# A Nanobody on an Asparagine-Rich Helical Surface

How does a binder hold a surface that offers few greasy footholds? The target is a four-helix bundle copper-binding protein from the Terrabacteria group. The site considered here is mostly helical and crowded with asparagines. Acidic side chains and a lysine add charges of both signs, while a methionine and a few alanines offer small nonpolar patches. A binder must satisfy polar groups, match charges, and still find something to pack against.

The binder is a nanobody, a single antibody domain that reaches its target mainly through three loops, CDR1 to CDR3. Every structure here is modelled, and every verdict on binding is derived from how the modelled interface scores; nothing has been measured. Residues are numbered sequentially along each chain.

Target sequence: MIESRYQKCIDACNRCAQTCYECMTMCLNEPDVKARKTCINMLMECASICKESAAFMSMDAMHAIDLCRLCAVICEKCAQECMNFKDDHCQNCANECNACANECNAMVR

Starting nanobody, the first parent sequence: DVQLQESGGGLVQAGGSLRLSCAASGSVSSFKYMGWWRQAPGKEREFVARIMNSGDTLLADSVKGRFTISIDSAENTLALQMNRLKPEDTAVYYCFAFQRDNYWGQGTQVTVSS

This is the structural model for those sequences.
Amino acid sequence: MIESRYQKCIDACNRCAQTCYECMTMCLNEPDVKARKTCINMLMECASICKESAAFMSMDAMHAIDLCRLCAVICEKCAQECMNFKDDHCQNCANECNACANECNAMVR
Amino acid sequence: DVQLQESGGGLVQAGGSLRLSCAASGSVSSFKYMGWWRQAPGKEREFVARIMNSGDTLLADSVKGRFTISIDSAENTLALQMNRLKPEDTAVYYCFAFQRDNYWGQGTQVTVSS
């Protein structure tokens, strides 16, 4: 039923949320963790909004598109933070967040 | 749809140099950023370098000072100049690009013998 127009965005949001949780955990174990506070906060916020956006789209919720609009903004900023760190997990997370933001923006249009 | 094709891999002695190239089917100037990742046997894919469309670069600590990433707009290619190669640099090197989606090349083997 919901597989049609939402499925690409749902999949991107779920991948992004998982990647953000993984990246957050890896960042907490880095020696420079204090320098990563903003990135870690963005990762938590991004993971949360992506999980909720996937849920709203899965339910065909009335406000799913409104949530995607916010999700795109948060994912873009999270990606910008992650791009600054050389680690595999941060660069991979940036790639996934950028792709997710684009999928969410496509839903809003 | 964007296609990326790597070239320039091969066998080289430790201390030697190689230059990898990545040709794109679309204009390289249209990507927000491009980069190189590598994967050694039995290991996960690791970040090597990336270059923003602004020209800003970031390199992994393991290659900083030895590798240089650049875009050649005239040739429509992404390049990775690899100097003072070590056996630890042995891997399949993948070209990466982002615009609206993530795009990966098929990879090119680099083997550094001691």

## 1. N53S, R100D, N102S

What happens when the mutant combines N53S in CDR2 with R100D and N102S in CDR3?

Prediction: the trio is computed to be strongly unfavorable, so the parent sequence stands. In the parent, the binder's Asn102 side chain hydrogen-bonds to the backbone of target Asn95, and Arg100 uses its own backbone to bond target Asn102. Binder Asn53 has no lasting contact. The mutant has no dependable placement. Serine's shorter side chain may not replace Asn102, but the three effects cannot be separated.

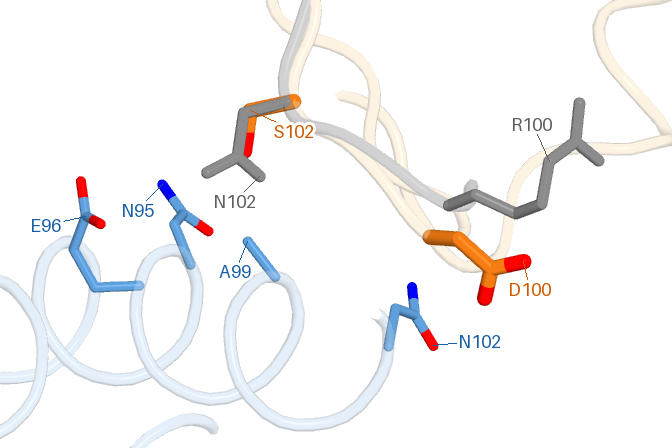
R100D and N102S near target Asn95, Glu96, Ala99 and Asn102, with the old side chains gray, the new ones orange and the target's residues blue. These views use one predicted model apiece and draw its polar contacts as dashes; only those that persist from model to model count as bonds in the text.

## 2. L58Q, F98K, R100I

How does the parent respond to L58Q in CDR2 together with F98K and R100I in CDR3?

Prediction: a large predicted loss, and none of the three is kept. Binder Leu58 lies against target Lys86, and Phe98 against target Asn98; the mutant's model holds neither contact with confidence. Two nonpolar side chains become polar or charged, which probably weakens packing, though the trial cannot say which substitution matters most.

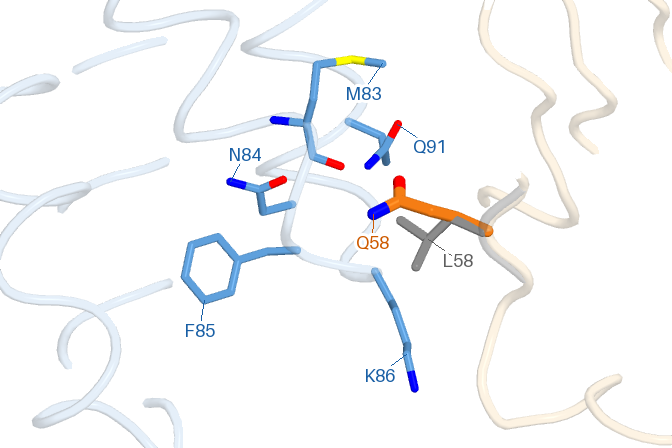
L58Q beside target Met83, Asn84, Phe85, Lys86 and Gln91.

## 3. Y33F, F98Y, N102G

Y33F removes a hydroxyl in CDR1, F98Y adds one in CDR3, and N102G strips a CDR3 side chain. What is the combined effect?

Prediction: the mutant is predicted to impair binding severely, and the parent sequence is unchanged. Binder Tyr33 packs against target Met83 and Asn95 and hydrogen-bonds to target Asn95 and Asn98. Phenylalanine keeps the ring but lacks the hydroxyl, while glycine cannot supply the side-chain bond made by binder Asn102. Either loss could contribute; the model finds no reliable pose to settle it.

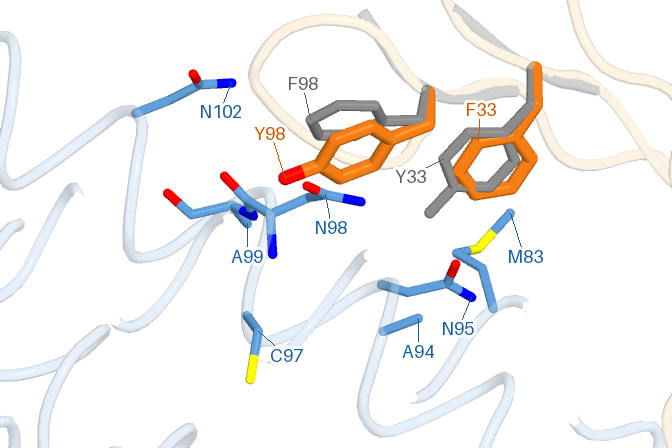
Y33F and F98Y near target Met83, Ala94, Asn95, Cys97, Asn98, Ala99 and Asn102.

## 4. Y33Q

Can a polar side chain without a ring serve at position 33 in CDR1?

Prediction: Y33Q alone is computed to be highly unfavorable, and Tyr33 stays. Glutamine can hydrogen-bond, yet the interface is no longer placed with confidence. A plausible reading is that polarity alone is not enough here, because tyrosine also brings an aromatic surface to target Met83 and Asn95.

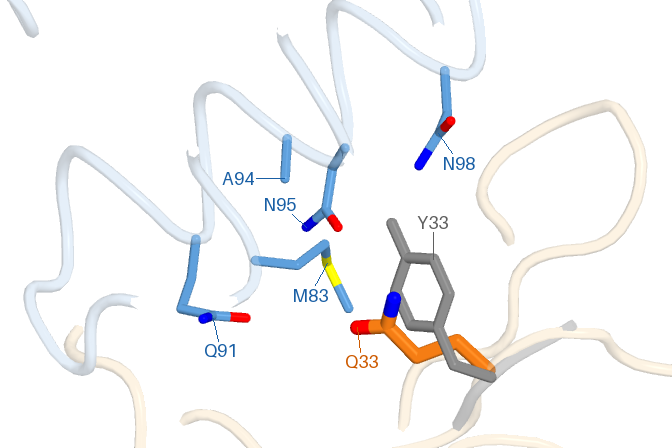
Y33Q near target Met83, Gln91, Ala94, Asn95 and Asn98.

## 5. D101N

Binder Asp101, in CDR3, sits close to target Glu103, another negative charge. What does neutral asparagine do there?

Prediction: a plain predicted loss, so Asp101 remains. Removing a like-charge clash might be expected to help, but the mutant loses its well-defined pose instead. The listed contacts do not explain why.

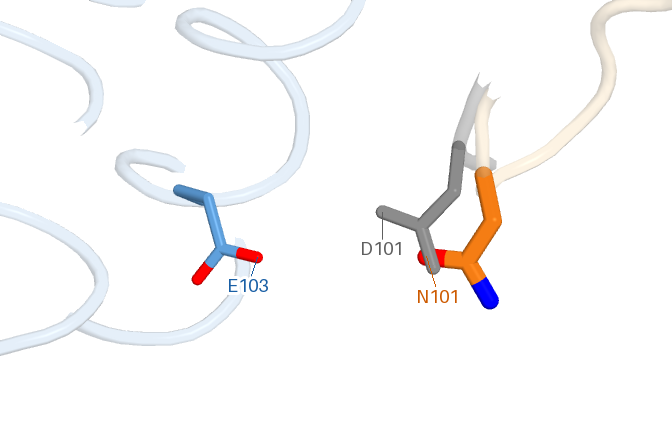
D101N near target Glu103.

## 6. F96H

What if the aromatic Phe96 of CDR3 becomes the smaller, more polar histidine?

Prediction: F96H is predicted to improve binding by a large margin, and the mutant becomes the new parent sequence. Phe96 had rested against target Asn95; His96 only grazes it. Meanwhile, binder Phe98 gains packing on target Ala99. Histidine may be easier to accommodate beside a polar asparagine, but the modest change in contacts does not fully account for so large a gain.

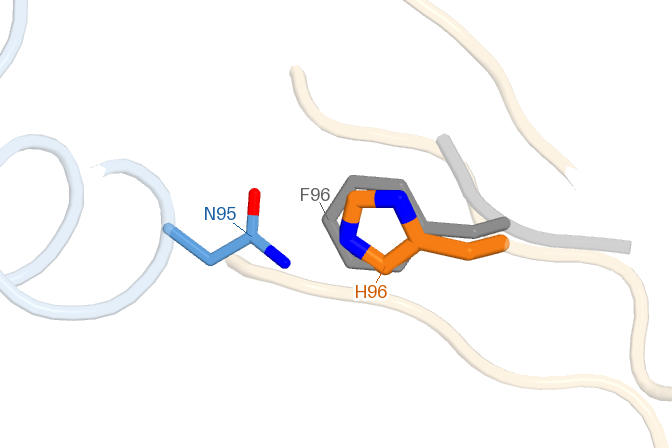
F96H near target Asn95.

## 7. Y33G

With His96 in place, what does removing the whole side chain at CDR1 position 33 do?

Prediction: a large predicted loss; Y33G is not carried forward. Glycine offers neither the packing on target Met83 and Asn95 nor the side-chain hydrogen bonds to target Asn95 and Asn98. The likely result is a gap in the interface, and the model indeed has no trustworthy pose.

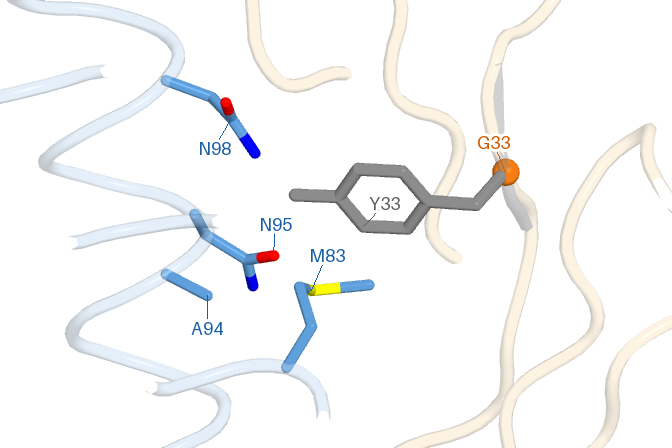
Y33G near target Met83, Ala94, Asn95 and Asn98.

## 8. L58F

Would a larger, aromatic side chain suit position 58 of CDR2?

Prediction: L58F is computed to be strongly unfavorable, and Leu58 is retained. Leucine packs against target Lys86, a contact that is not reliably preserved in the mutant. Phenylalanine is also nonpolar, so greasiness alone does not decide the matter; its bulk or rigid ring may be the difficulty.

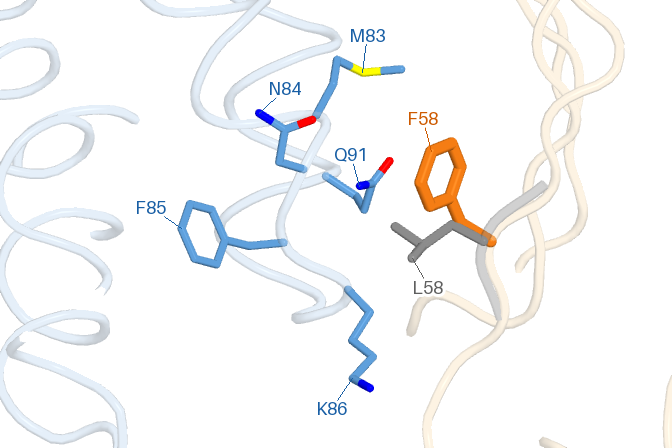
L58F near target Met83, Asn84, Phe85, Lys86 and Gln91.

## 9. F98W

CDR3 already has an aromatic residue at position 98. What does a bigger one do?

Prediction: F98W is predicted to impair binding severely, leaving the parent sequence as it was. Phe98 packs against target Asn98 and Ala99. Tryptophan is aromatic too, but larger, and its placement is uncertain in the model. Size is a reasonable suspect.

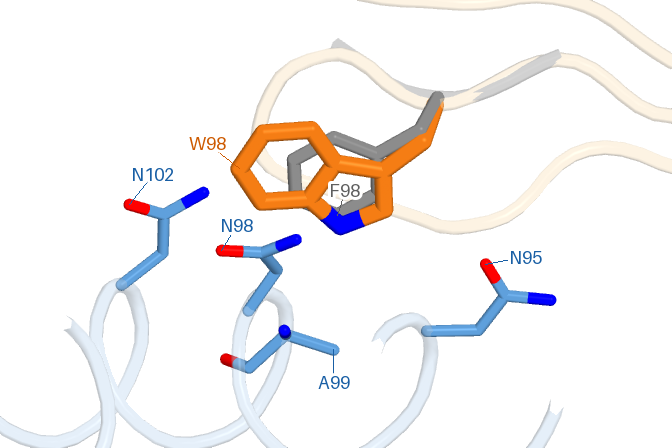
F98W near target Asn95, Asn98, Ala99 and Asn102.

## 10. F98K

And if the same CDR3 position carries a positive charge instead of a ring?

Prediction: again a large predicted loss, with Phe98 kept. Lysine replaces a nonpolar aromatic surface with a flexible, charged chain, probably a poor exchange beside target Ala99. F98K appeared earlier within a group; here it is tested alone, and the binding pose is still not resolved with confidence.

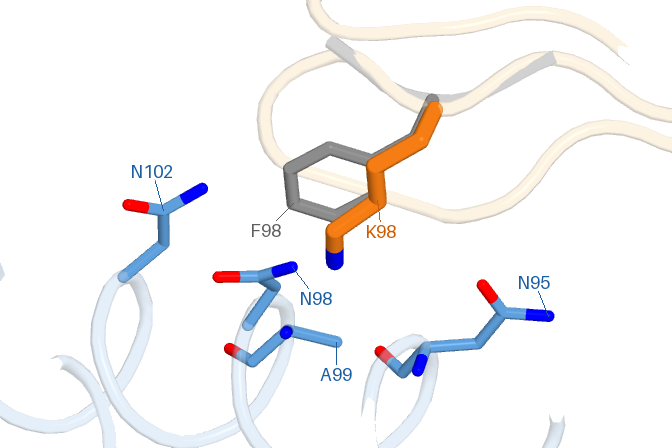
F98K near target Asn95, Asn98, Ala99 and Asn102.

## 11. L58M

Position 58 in CDR2 again: what does methionine, nonpolar but unbranched, do in place of leucine?

Prediction: L58M is computed to be favorable, a clear gain, and Met58 joins the parent sequence. Leucine touched target Lys86; methionine packs on both Lys86 and Asn84. Its longer, flexible side chain plausibly allows the wider reach.

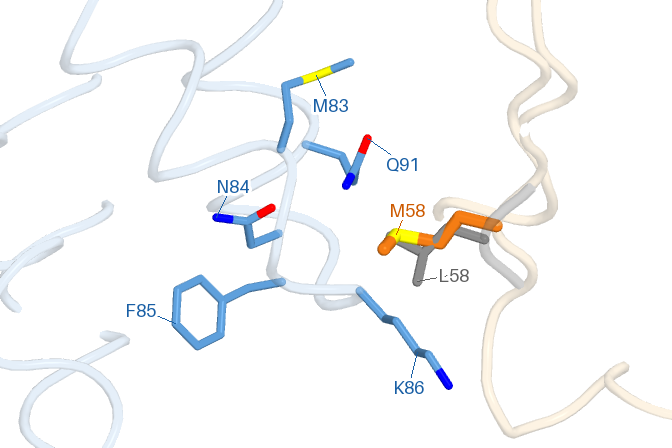
L58M near target Met83, Asn84, Phe85, Lys86 and Gln91.

## 12. S54D, M58L, H96F

This mutant adds S54D in CDR2 while returning positions 58 and 96 to their original residues. How does it compare with the parent?

Prediction: the combination is predicted to impair binding severely, so Ser54, Met58 and His96 all stay. Met58 had packed on target Asn84 and Lys86, whereas Ser54 made no lasting contact and His96 barely met target Asn95. Both reversals undo substitutions that came with predicted gains, which fits the loss, but the shares are not separable.

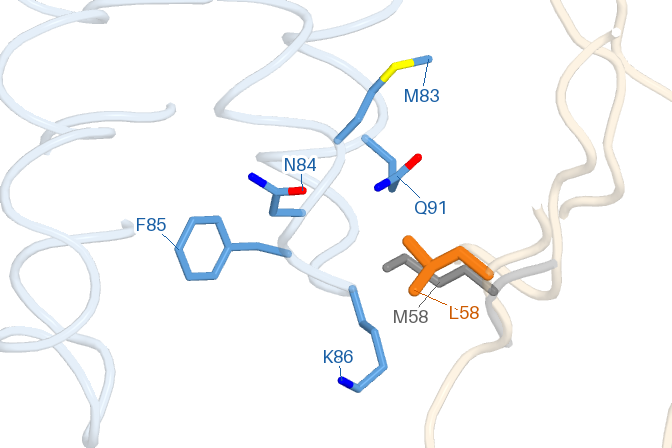
M58L near target Met83, Asn84, Phe85, Lys86 and Gln91.

## 13. D56S, M58F, R100Y

What follows from D56S and M58F in CDR2 with R100Y in CDR3?

Prediction: a large predicted loss, and the parent sequence holds. Binder Asp56 has no steady partner, Met58 packs on target Asn84 and Lys86, and Arg100 both packs on and backbone-bonds to target Asn102. No confident arrangement survives. Phenylalanine at position 58 also fared badly alone, so it may contribute here, but the other two remain untested singly.

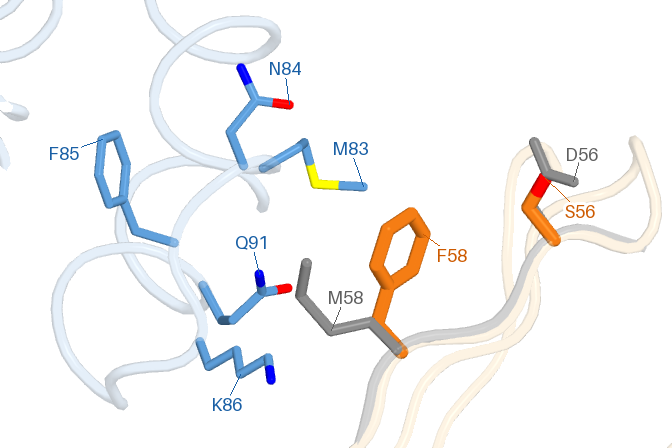
D56S and M58F near target Met83, Asn84, Phe85, Lys86 and Gln91.

## 14. S54D

What does a negative charge at position 54 of CDR2 do by itself?

Prediction: S54D is computed to be neutral, neither a gain nor a loss of note, and it is not adopted. Neither serine nor aspartate makes a lasting contact with the target, which is consistent with the flat result.

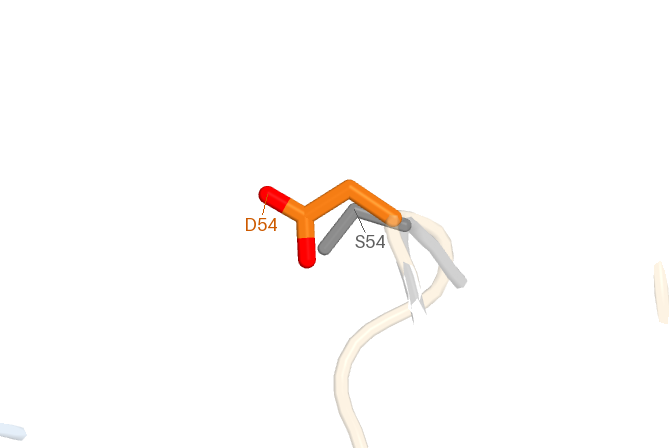
S54D, with no target residue close enough to be drawn.

## 15. L59D

Position 59 in CDR2 lies at the edge of the interface, near target Lys86. Does swapping leucine for an acid matter?

Prediction: L59D leaves predicted binding about unchanged, and Leu59 remains. Opposite charges might suggest a salt bridge, but Asp59, like Leu59, only brushes Lys86. Contact this slight probably leaves little to win or lose.

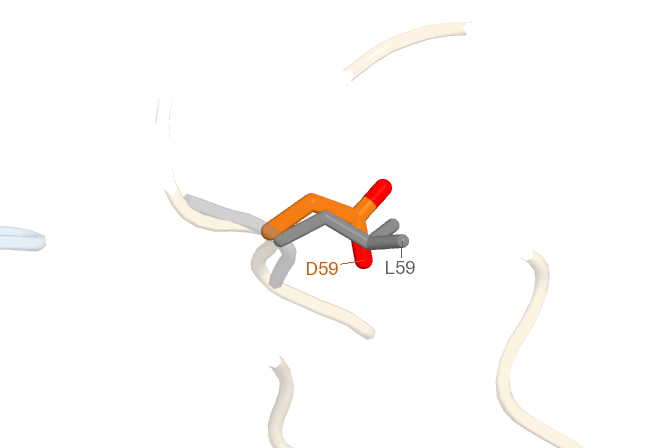
L59D, with no target residue close enough to be drawn.

## 16. S54D, Q99V, R100D

What if S54D in CDR2 is joined by Q99V and R100D in CDR3?

Prediction: the trio is predicted to improve binding clearly, and all three substitutions enter the parent sequence. The contacts do not show why. Val99 loses the backbone hydrogen bond that Gln99 made to target Asn102, while Asp100 keeps its backbone bond to that residue but not arginine's packing. S54D was neutral alone, so the gain may depend on the CDR3 changes or on the combination.

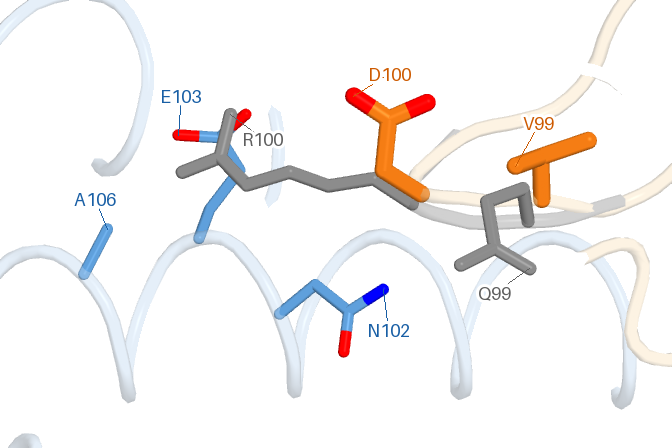
Q99V and R100D near target Asn102, Glu103 and Ala106.

## 17. Y33K

How does a long, positively charged side chain perform at CDR1 position 33?

Prediction: Y33K is computed to be strongly unfavorable, and Tyr33 stays. In the current parent, Tyr33 packs on target Met83 and hydrogen-bonds to target Asn95 and Asn98. Lysine can also hydrogen-bond, but it has no aromatic ring, and the model loses its confident pose.

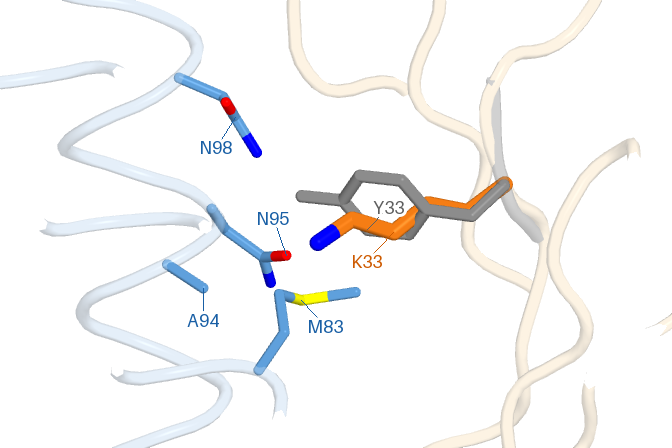
Y33K near target Met83, Ala94, Asn95 and Asn98.

## 18. R50N

Can the shorter, neutral asparagine stand in for Arg50 in CDR2?

Prediction: a large predicted loss; Arg50 is retained. Its side chain hydrogen-bonds to the backbone of target Met83 and packs on the same residue. Asparagine is polar but much shorter, so it probably cannot do both jobs, and no reliable pose emerges.

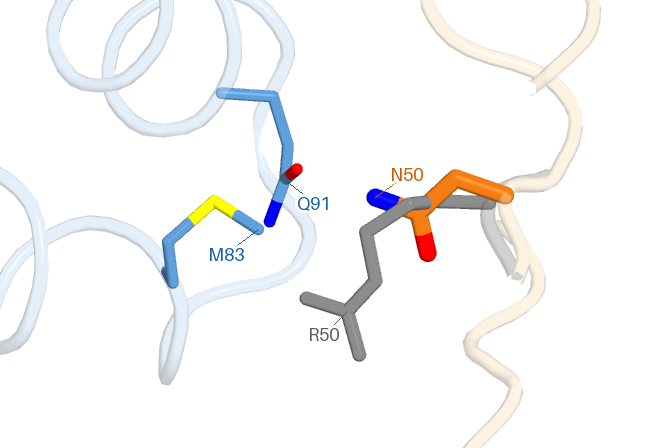
R50N near target Met83 and Gln91.

## The resulting design

The best design overall is the parent sequence formed in trial 16. It carries F96H, L58M, S54D, Q99V and R100D, and is predicted to bind far better than the starting nanobody.

Final nanobody: DVQLQESGGGLVQAGGSLRLSCAASGSVSSFKYMGWWRQAPGKEREFVARIMNDGDTMLADSVKGRFTISIDSAENTLALQMNRLKPEDTAVYYCHAFVDDNYWGQGTQVTVSS

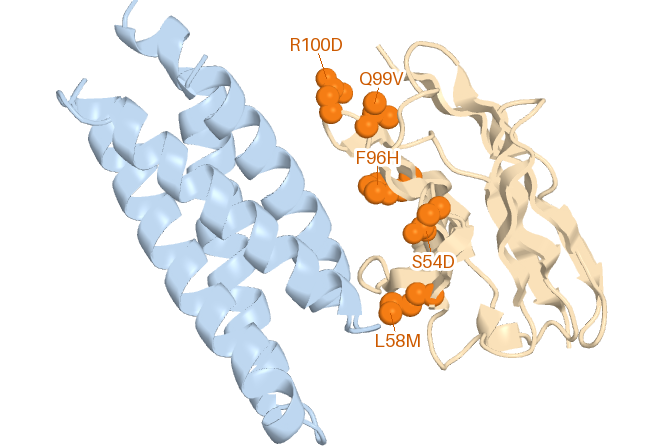
The whole final complex, with the target pale blue, the binder pale orange, and the side chains that differ from the start shown as orange spheres.

## What this target wants from a binder

The predictions favor tyrosine at binder position 33, where a ring and a hydroxyl together serve target Met83, Asn95 and Asn98. Glutamine, glycine and lysine each fail alone; phenylalanine was tried only in a losing group. Arginine at position 50 is favored over asparagine for reaching target Met83.

Position 58 favors a flexible nonpolar side chain: methionine over leucine, and not phenylalanine. Position 98 favors phenylalanine beside target Asn98 and Ala99, rather than larger tryptophan or charged lysine. Histidine is favored at position 96, although its contacts are slight.

Keeping binder Asn102, which bonds to the backbone of target Asn95, looks prudent, though its replacements were tested only in groups. Asp101 is also best kept, for reasons the contacts do not reveal. Position 100 depends on its company: aspartate appears in both a losing trio and a winning one.

The broader lesson is to avoid trading a shaped, well-packed side chain for one that is merely polar or merely bigger. Edge positions such as 54 and 59 offer little by themselves.